Client: The target is an ACB domain-containing protein from Flavobacteriaceae.

Target sequence: MTDLDKRFNKAFEIASAMTDVLPPDIMLRFYAFYTIGKSETNIHIPSGESPVRNGFKLNALFQYNHLSTDEAKEKYIEIVEKYTNQKID

Starting nanobody, numbered sequentially: QVQLVESGGGLVQAGGSLRLSCTASGYDISGSILAWYRQAPGKERELVAAINSGRSTLYADSVKGRFTISRDNTKNTVSLQMDSLKPEDTAVYYCNANDTTFRYGYYEEFWGQGTQVTVSS

Modelled complex:
Amino acid sequence: MTDLDKRFNKAFEIASAMTDVLPPDIMLRFYAFYTIGKSETNIHIPSGESPVRNGFKLNALFQYNHLSTDEAKEKYIEIVEKYTNQKID
Amino acid sequence: QVQLVESGGGLVQAGGSLRLSCTASGYDISGSILAWYRQAPGKERELVAAINSGRSTLYADSVKGRFTISRDNTKNTVSLQMDSLKPEDTAVYYCNANDTTFRYGYYEEFWGQGTQVTVSS
């Protein structure tokens, strides 16, 4: 497991504990960066019961589809650091 | 009034091919994000492929290189060409349309009733 992967996983733990309400466009960036960064595997979108509708999620993925997996991991770490005021080493 | 109707499912041998088709009525798909999802027994429904109005595509890793999504706006149809089928592809396949007019403050989502695909060993 690379240092990038360890930082990415820690970022996910921190983000999962967040209780802050963020604007929808920011939440969609969290979603897209995590999904692309995690996704050396299948994109998995459960249907029908998400608080964020499928169309918004799909559009966000199309918006960031040009990112490599590693680029998405870096961006995910950065956005988690920004909105939690934490540094992830 | 709005209906998405899937067709083309069935039983096929492993290594075979099927082409799924989904035709919309009462709704113009031209501006929509179109997708195919699948659900195997005991599993959550998962995205298989999606195509936006500009024809950019997304695929689940498990189907990349084997499946091809396409759209024909003049026939109001989205299709899924499924090649090199595996038993793991056995599922009910659902057509999905998302109205991208949310850039105009409007959003709708539509689902088909599903078509069974069974891949035998």
């Amino acid at each position: 497991m690379t240092d990038l992967d360890k930082r990415f996983n820690k970022a996910f733990e921190i983000a999962s504990a967040m209780t802050d309400v963020l604007p929808p466009d920011i939440m969609l960036r969290f979603y897209a960066f995590y999904t692309i960064g995690k996704s050396e595997t299948n994109i998995h979108i459960p249907s029908g019961e998400s608080p964020v509708r499928n169309g918004f999620k799909l559009n966000a993925l199309f918006q960031y589809n040009h990112l490599s997996t590693d680029e998405a991991k870096e961006k995910y770490i950065e956005i988690v650091e920004k909105y939690t005021n934490q540094k992830i080493d | 009034q709005v209906q998405l109707v899937e067709s083309g499912g069935g039983l096929v041998q492993a290594g075979g091919s099927l082409r799924l088709s989904c035709t919309a009525s009462g709704y113009d798909i031209s501006g929509s994000i179109l997708a195919w999802y699948r659900q195997a027994p005991g599993k959550e429904r998962e995205l298989v492929a999606a195509i936006n109005s500009g024809r950019s595509t997304l695929y689940a890793d498990s189907v990349k290189g084997r499946f091809t999504i396409s759209r024909d706006n003049t026939k109001n149809t989205v299709s899924l060409q499924m090649d090199s089928l595996k038993p793991e592809d056995t599922a009910v396949y659902y057509c999905n349309a998302n109205d991208t007019t949310f850039r105009y403050g409007y959003y709708e989502e539509f689902w088909g009733q599903g078509t069974q695909v069974t891949v035998s060993s």

Consultant: All structures and outcomes here come from computation, not experiment.

Client: Does E to I at position 109 leave binding better or worse?

Consultant: Worse, by prediction. In CDR3, E109 hydrogen-bonds to the target's N54. Isoleucine cannot, which may explain why no reliable pose emerges.

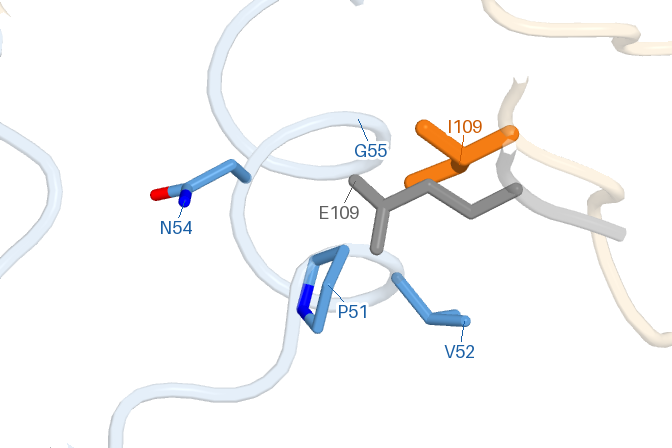
E to I at position 109 near target V52 and N54, with the old side chain gray, the new orange and the target blue. These views use one predicted model apiece and draw its polar contacts as dashes; the discussion ignores those that don't recur across predictions.

Client: Do A to Y at position 50, S to F at 56 and L to Y at 58 favour binding?

Consultant: They strongly disfavour predicted binding. All three original CDR2 residues lie against the target's F62. Three added rings may crowd it, and the pose becomes uncertain.

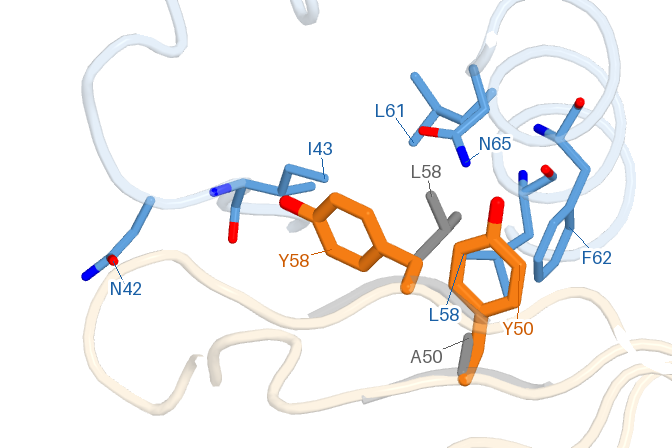
A to Y at 50 and L to Y at 58, overlaid on the earlier pose near target F62.

Client: Does Y to I at position 59 make the association less stable?

Consultant: Yes, in the model, and the pose is unreliable. The binder's Y59, in CDR2, has no consistent target contact, so contacts don't explain this.

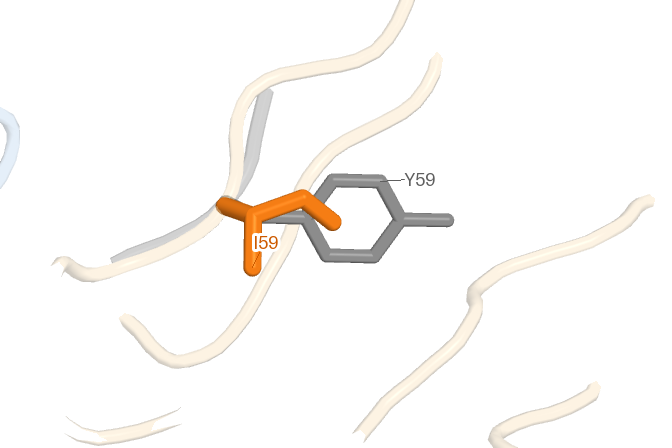
Y to I at position 59, with no target residue close enough to draw.

Client: Is binding better or worse with I to R at position 33?

Consultant: Far worse, as computed, with no dependable pose. CDR1's I33 rests on the target's L58 and N59, where a long, charged side chain probably fits poorly.

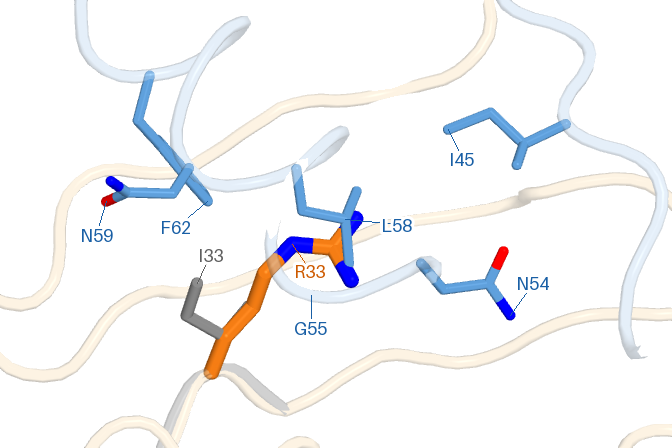
I to R at position 33, overlaid on the earlier pose near target L58 and N59.

Client: Do I to V at position 33, L to V at 58 and F to S at 102 favour binding?

Consultant: They disfavour it in the prediction, leaving the pose unresolved. The originals cover the target's L58, N59, L61, F62, N65 and F56. Each replacement is smaller, so lost packing is plausible.

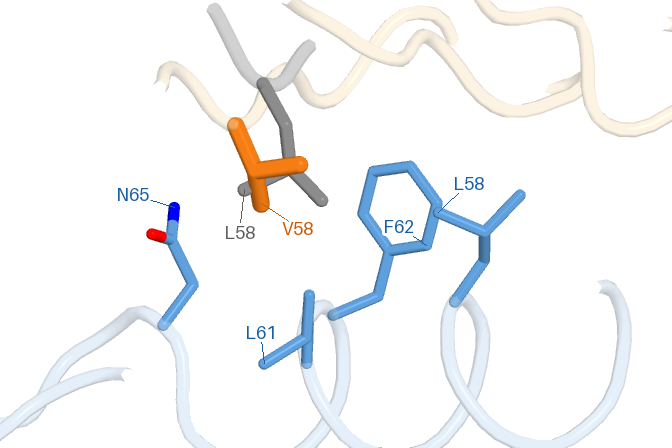
L to V at position 58 near target L61 and F62.

Client: Do N to F at position 98, Y to L at 104 and Y to R at 106 destabilize the association?

Consultant: No, it is predicted to become more stable, making this the working design. Within CDR3, N98's hydrogen bond to the target's G55 backbone gives way to a ring against V52, G55 and F56. The binder's W111 gains target P51, while its Y107 loses R53 and G55. Positions 104 and 106 make no lasting contact before or after, suggesting F98 is responsible, though it isn't isolated.

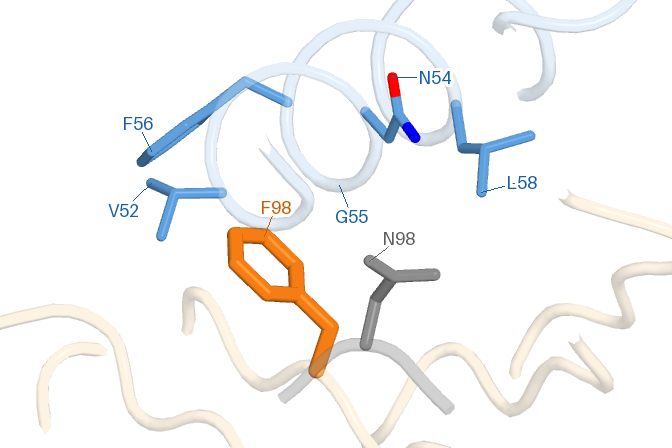
N to F at position 98 near target V52, G55 and F56.

Client: Does F to M at position 98 improve on the working design?

Consultant: No, modelled binding is worse. Methionine trades the target's V52 and F56 for N54 and L58, and the binder's W111 loses P51. Although binder F102 and Y107 recover contacts, a flat ring seems better suited here.

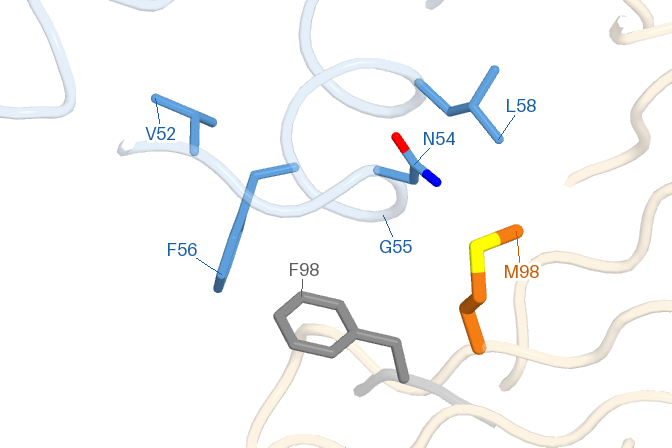
F to M at position 98 near target V52, F56 and L58.

Client: Does I to V at position 33 alone favour binding?

Consultant: It disfavours computed binding. Isoleucine now touches the target's L58, N59 and F62. Valine, one carbon smaller, loses N59, so reach appears to matter.

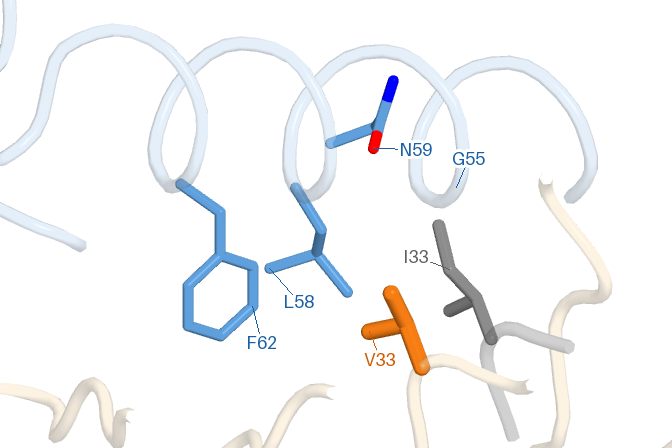
I to V at position 33 near target L58, N59 and F62.

Client: Does N to L at position 52 make the association less stable?

Consultant: Yes, much less, by prediction. CDR2's N52 sits against the target's F62. Leucine might seem a natural partner for that ring, yet yields no credible pose. Perhaps asparagine's polar group supports the loop's shape.

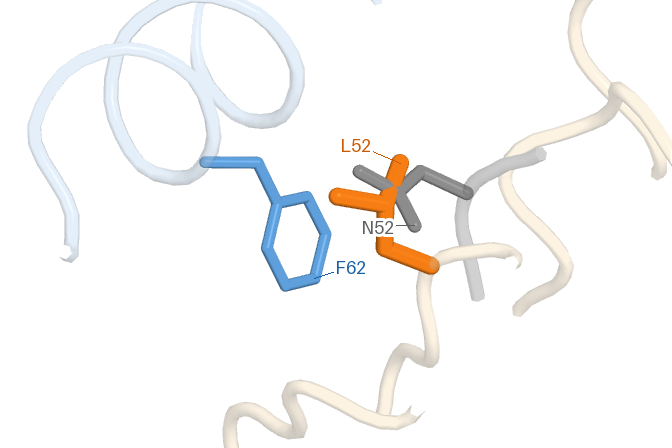
N to L at position 52 beside target F62.

Client: Is A to W at position 50 better or worse for binding?

Consultant: Far worse in the model, with the pose uncertain. Alanine tucks against the target's L58 and F62, probably leaving no room for tryptophan.

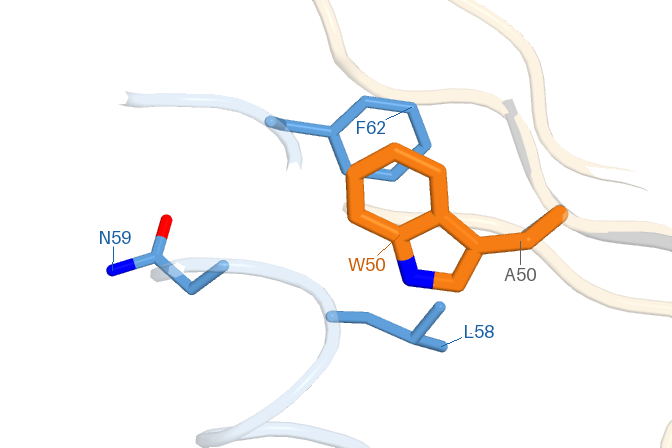
A to W at position 50, overlaid on the earlier pose near target L58 and F62.

Client: Does T to S at position 100 favour binding?

Consultant: It strongly favours predicted binding and joins the working design. Both residues contact the target's F56 from CDR3, while the binder's Y59 gains a backbone hydrogen bond to target N42. Dropping a methyl group may let the nanobody settle better, though the contacts hardly explain so large a gain.

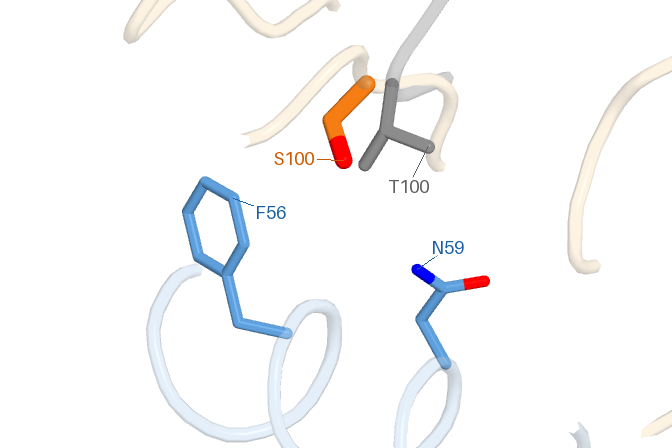
T to S at position 100 near target F56 and N59.

Client: Do I to K at position 33, S to T at 100 and Y to N at 107 destabilize the association?

Consultant: Yes, greatly, as modelled, and no convincing pose remains. They put charge by the target's L58 and F62, restore the methyl by F56, and remove a ring from V52 and F56. Any could contribute.

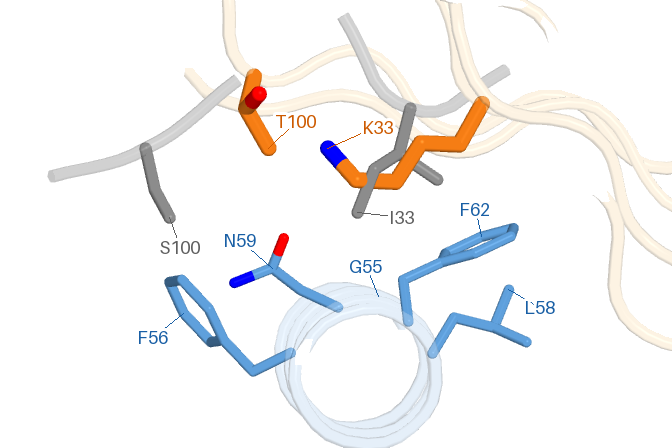
I to K at 33 and S to T at 100 near target F56, L58 and F62.

Client: Is binding better or worse with N to T at position 52, L to Y at 58 and Y to K at 59?

Consultant: Predicted binding is far worse, without a trustworthy pose. The binder's N52 and L58 both meet target F62, and its Y59 backbone bonds to N42. Tyrosine may crowd position 58, but again it comes with other mutations.

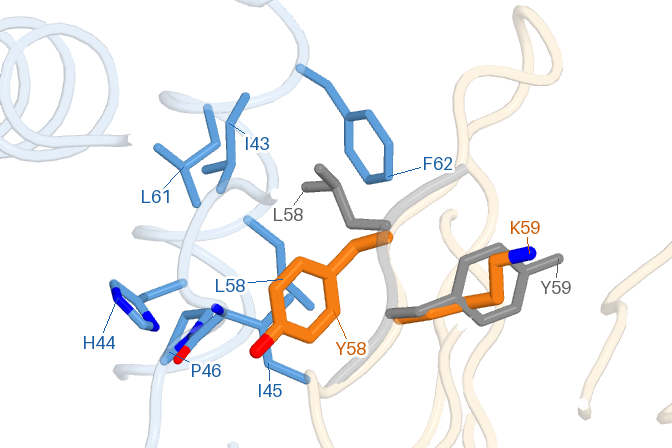
L to Y at 58 and Y to K at 59, overlaid on the earlier pose near target I43 and F62.

Client: Do S to N at position 56, Y to F at 59 and Y to L at 107 favour binding?

Consultant: They heavily disfavour it in the model. Position 56 keeps the target's F62 but loses its hydrogen bond to N65, position 59 loses its bond to N42, and leucine at 107 still meets V52 and F56. The pose shifts, rearranging framework contacts around target I45, so blame is hard to assign.

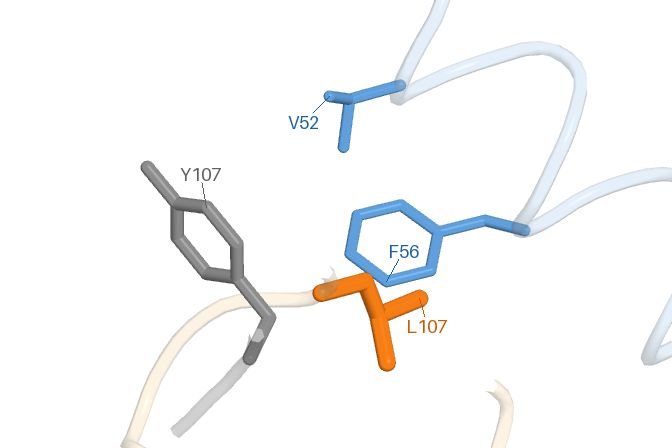
Y to L at position 107 near target V52 and F56.

Client: Does E to I at position 109, on the current working design, make the association less stable?

Consultant: No, computed stability rises, and the mutation is kept. Glutamate now only grazes the target's P51 and V52, and isoleucine nestles against both. Unlike in the first round, there is no N54 hydrogen bond to sacrifice, which probably explains the reversal.

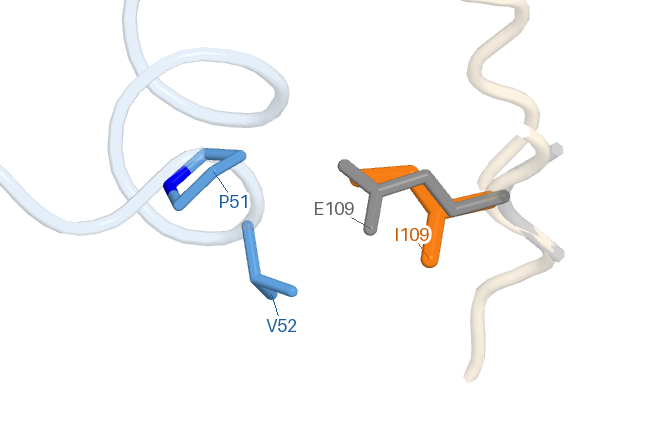
E to I at position 109 beside target P51 and V52.

Client: Do S to N at position 56, F to Y at 98 and G to Q at 105 leave binding better or worse?

Consultant: Far worse, by prediction. Position 56 again loses its bond to the target's N65, tyrosine keeps only G55, and position 105 loses a faint touch on F56. Hydrogen bonds to target N42 and H44 also vanish. The added hydroxyl may suit this nonpolar patch poorly, but it isn't tested alone.

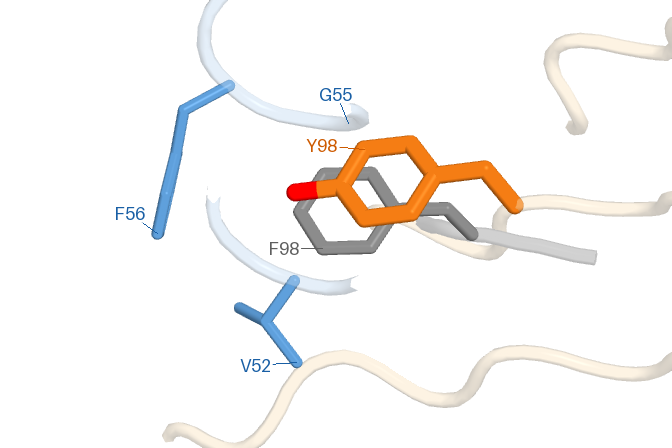
F to Y at position 98 near target V52, G55 and F56.

Client: Does N to I at position 52 favour binding?

Consultant: It strongly disfavours modelled binding. Isoleucine still meets the target's F62, but binder Y59 and D61 lose their hydrogen bonds to N42, and binder L47 loses P46. As with leucine, asparagine's value seems to go beyond touching the ring.

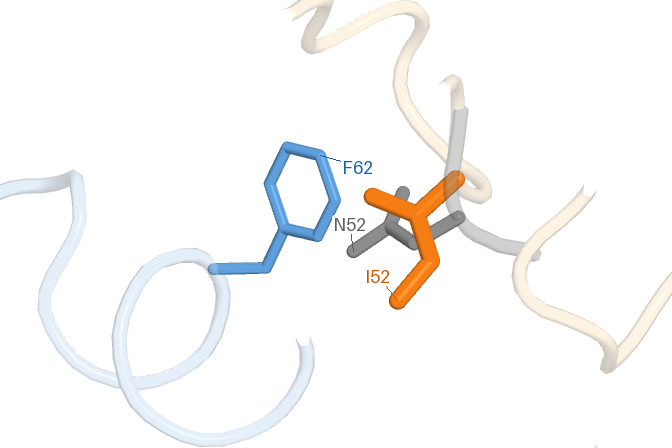
N to I at position 52 beside target F62.

Client: Which design comes out best overall?

Consultant: The one carrying F98, S100, L104, R106 and I109. It has a confident modelled interface and is predicted to bind far better than the start.

Final sequence: QVQLVESGGGLVQAGGSLRLSCTASGYDISGSILAWYRQAPGKERELVAAINSGRSTLYADSVKGRFTISRDNTKNTVSLQMDSLKPEDTAVYYCNAFDSTFRLGRYEIFWGQGTQVTVSS

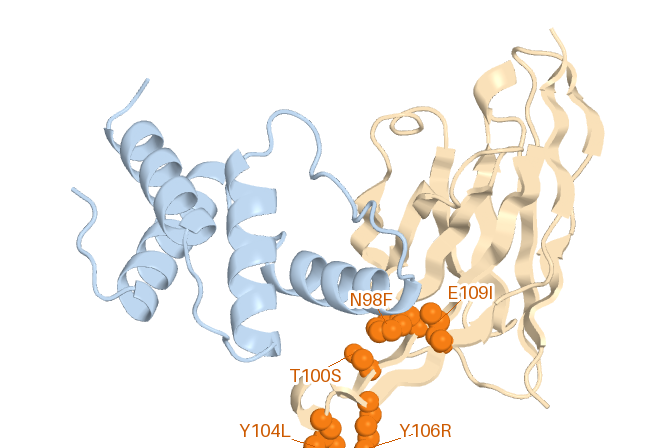
The final complex, with the target pale blue, the binder pale orange and changed side chains as orange spheres.

Client: What does this target want from a binder?

Consultant: The predictions favour nonpolar cover from CDR3 over the target's P51, V52, G55 and F56: phenylalanine at 98, rings retained at 102 and 107, a small serine at 100, and isoleucine at 109 once glutamate has no hydrogen bond there.

Around the target's L58 and F62, they favour the binder's original I33, A50, N52, S56 and L58, with S56 bonding to target N65. The binder's Y59 backbone, D61 and K64 add hydrogen bonds to target N42.

They argue against charge or a shorter side chain at 33, bulk at 50, leucine or isoleucine at 52, and methionine at 98. Even beside a nonpolar patch, a greasier residue is not automatically an improvement.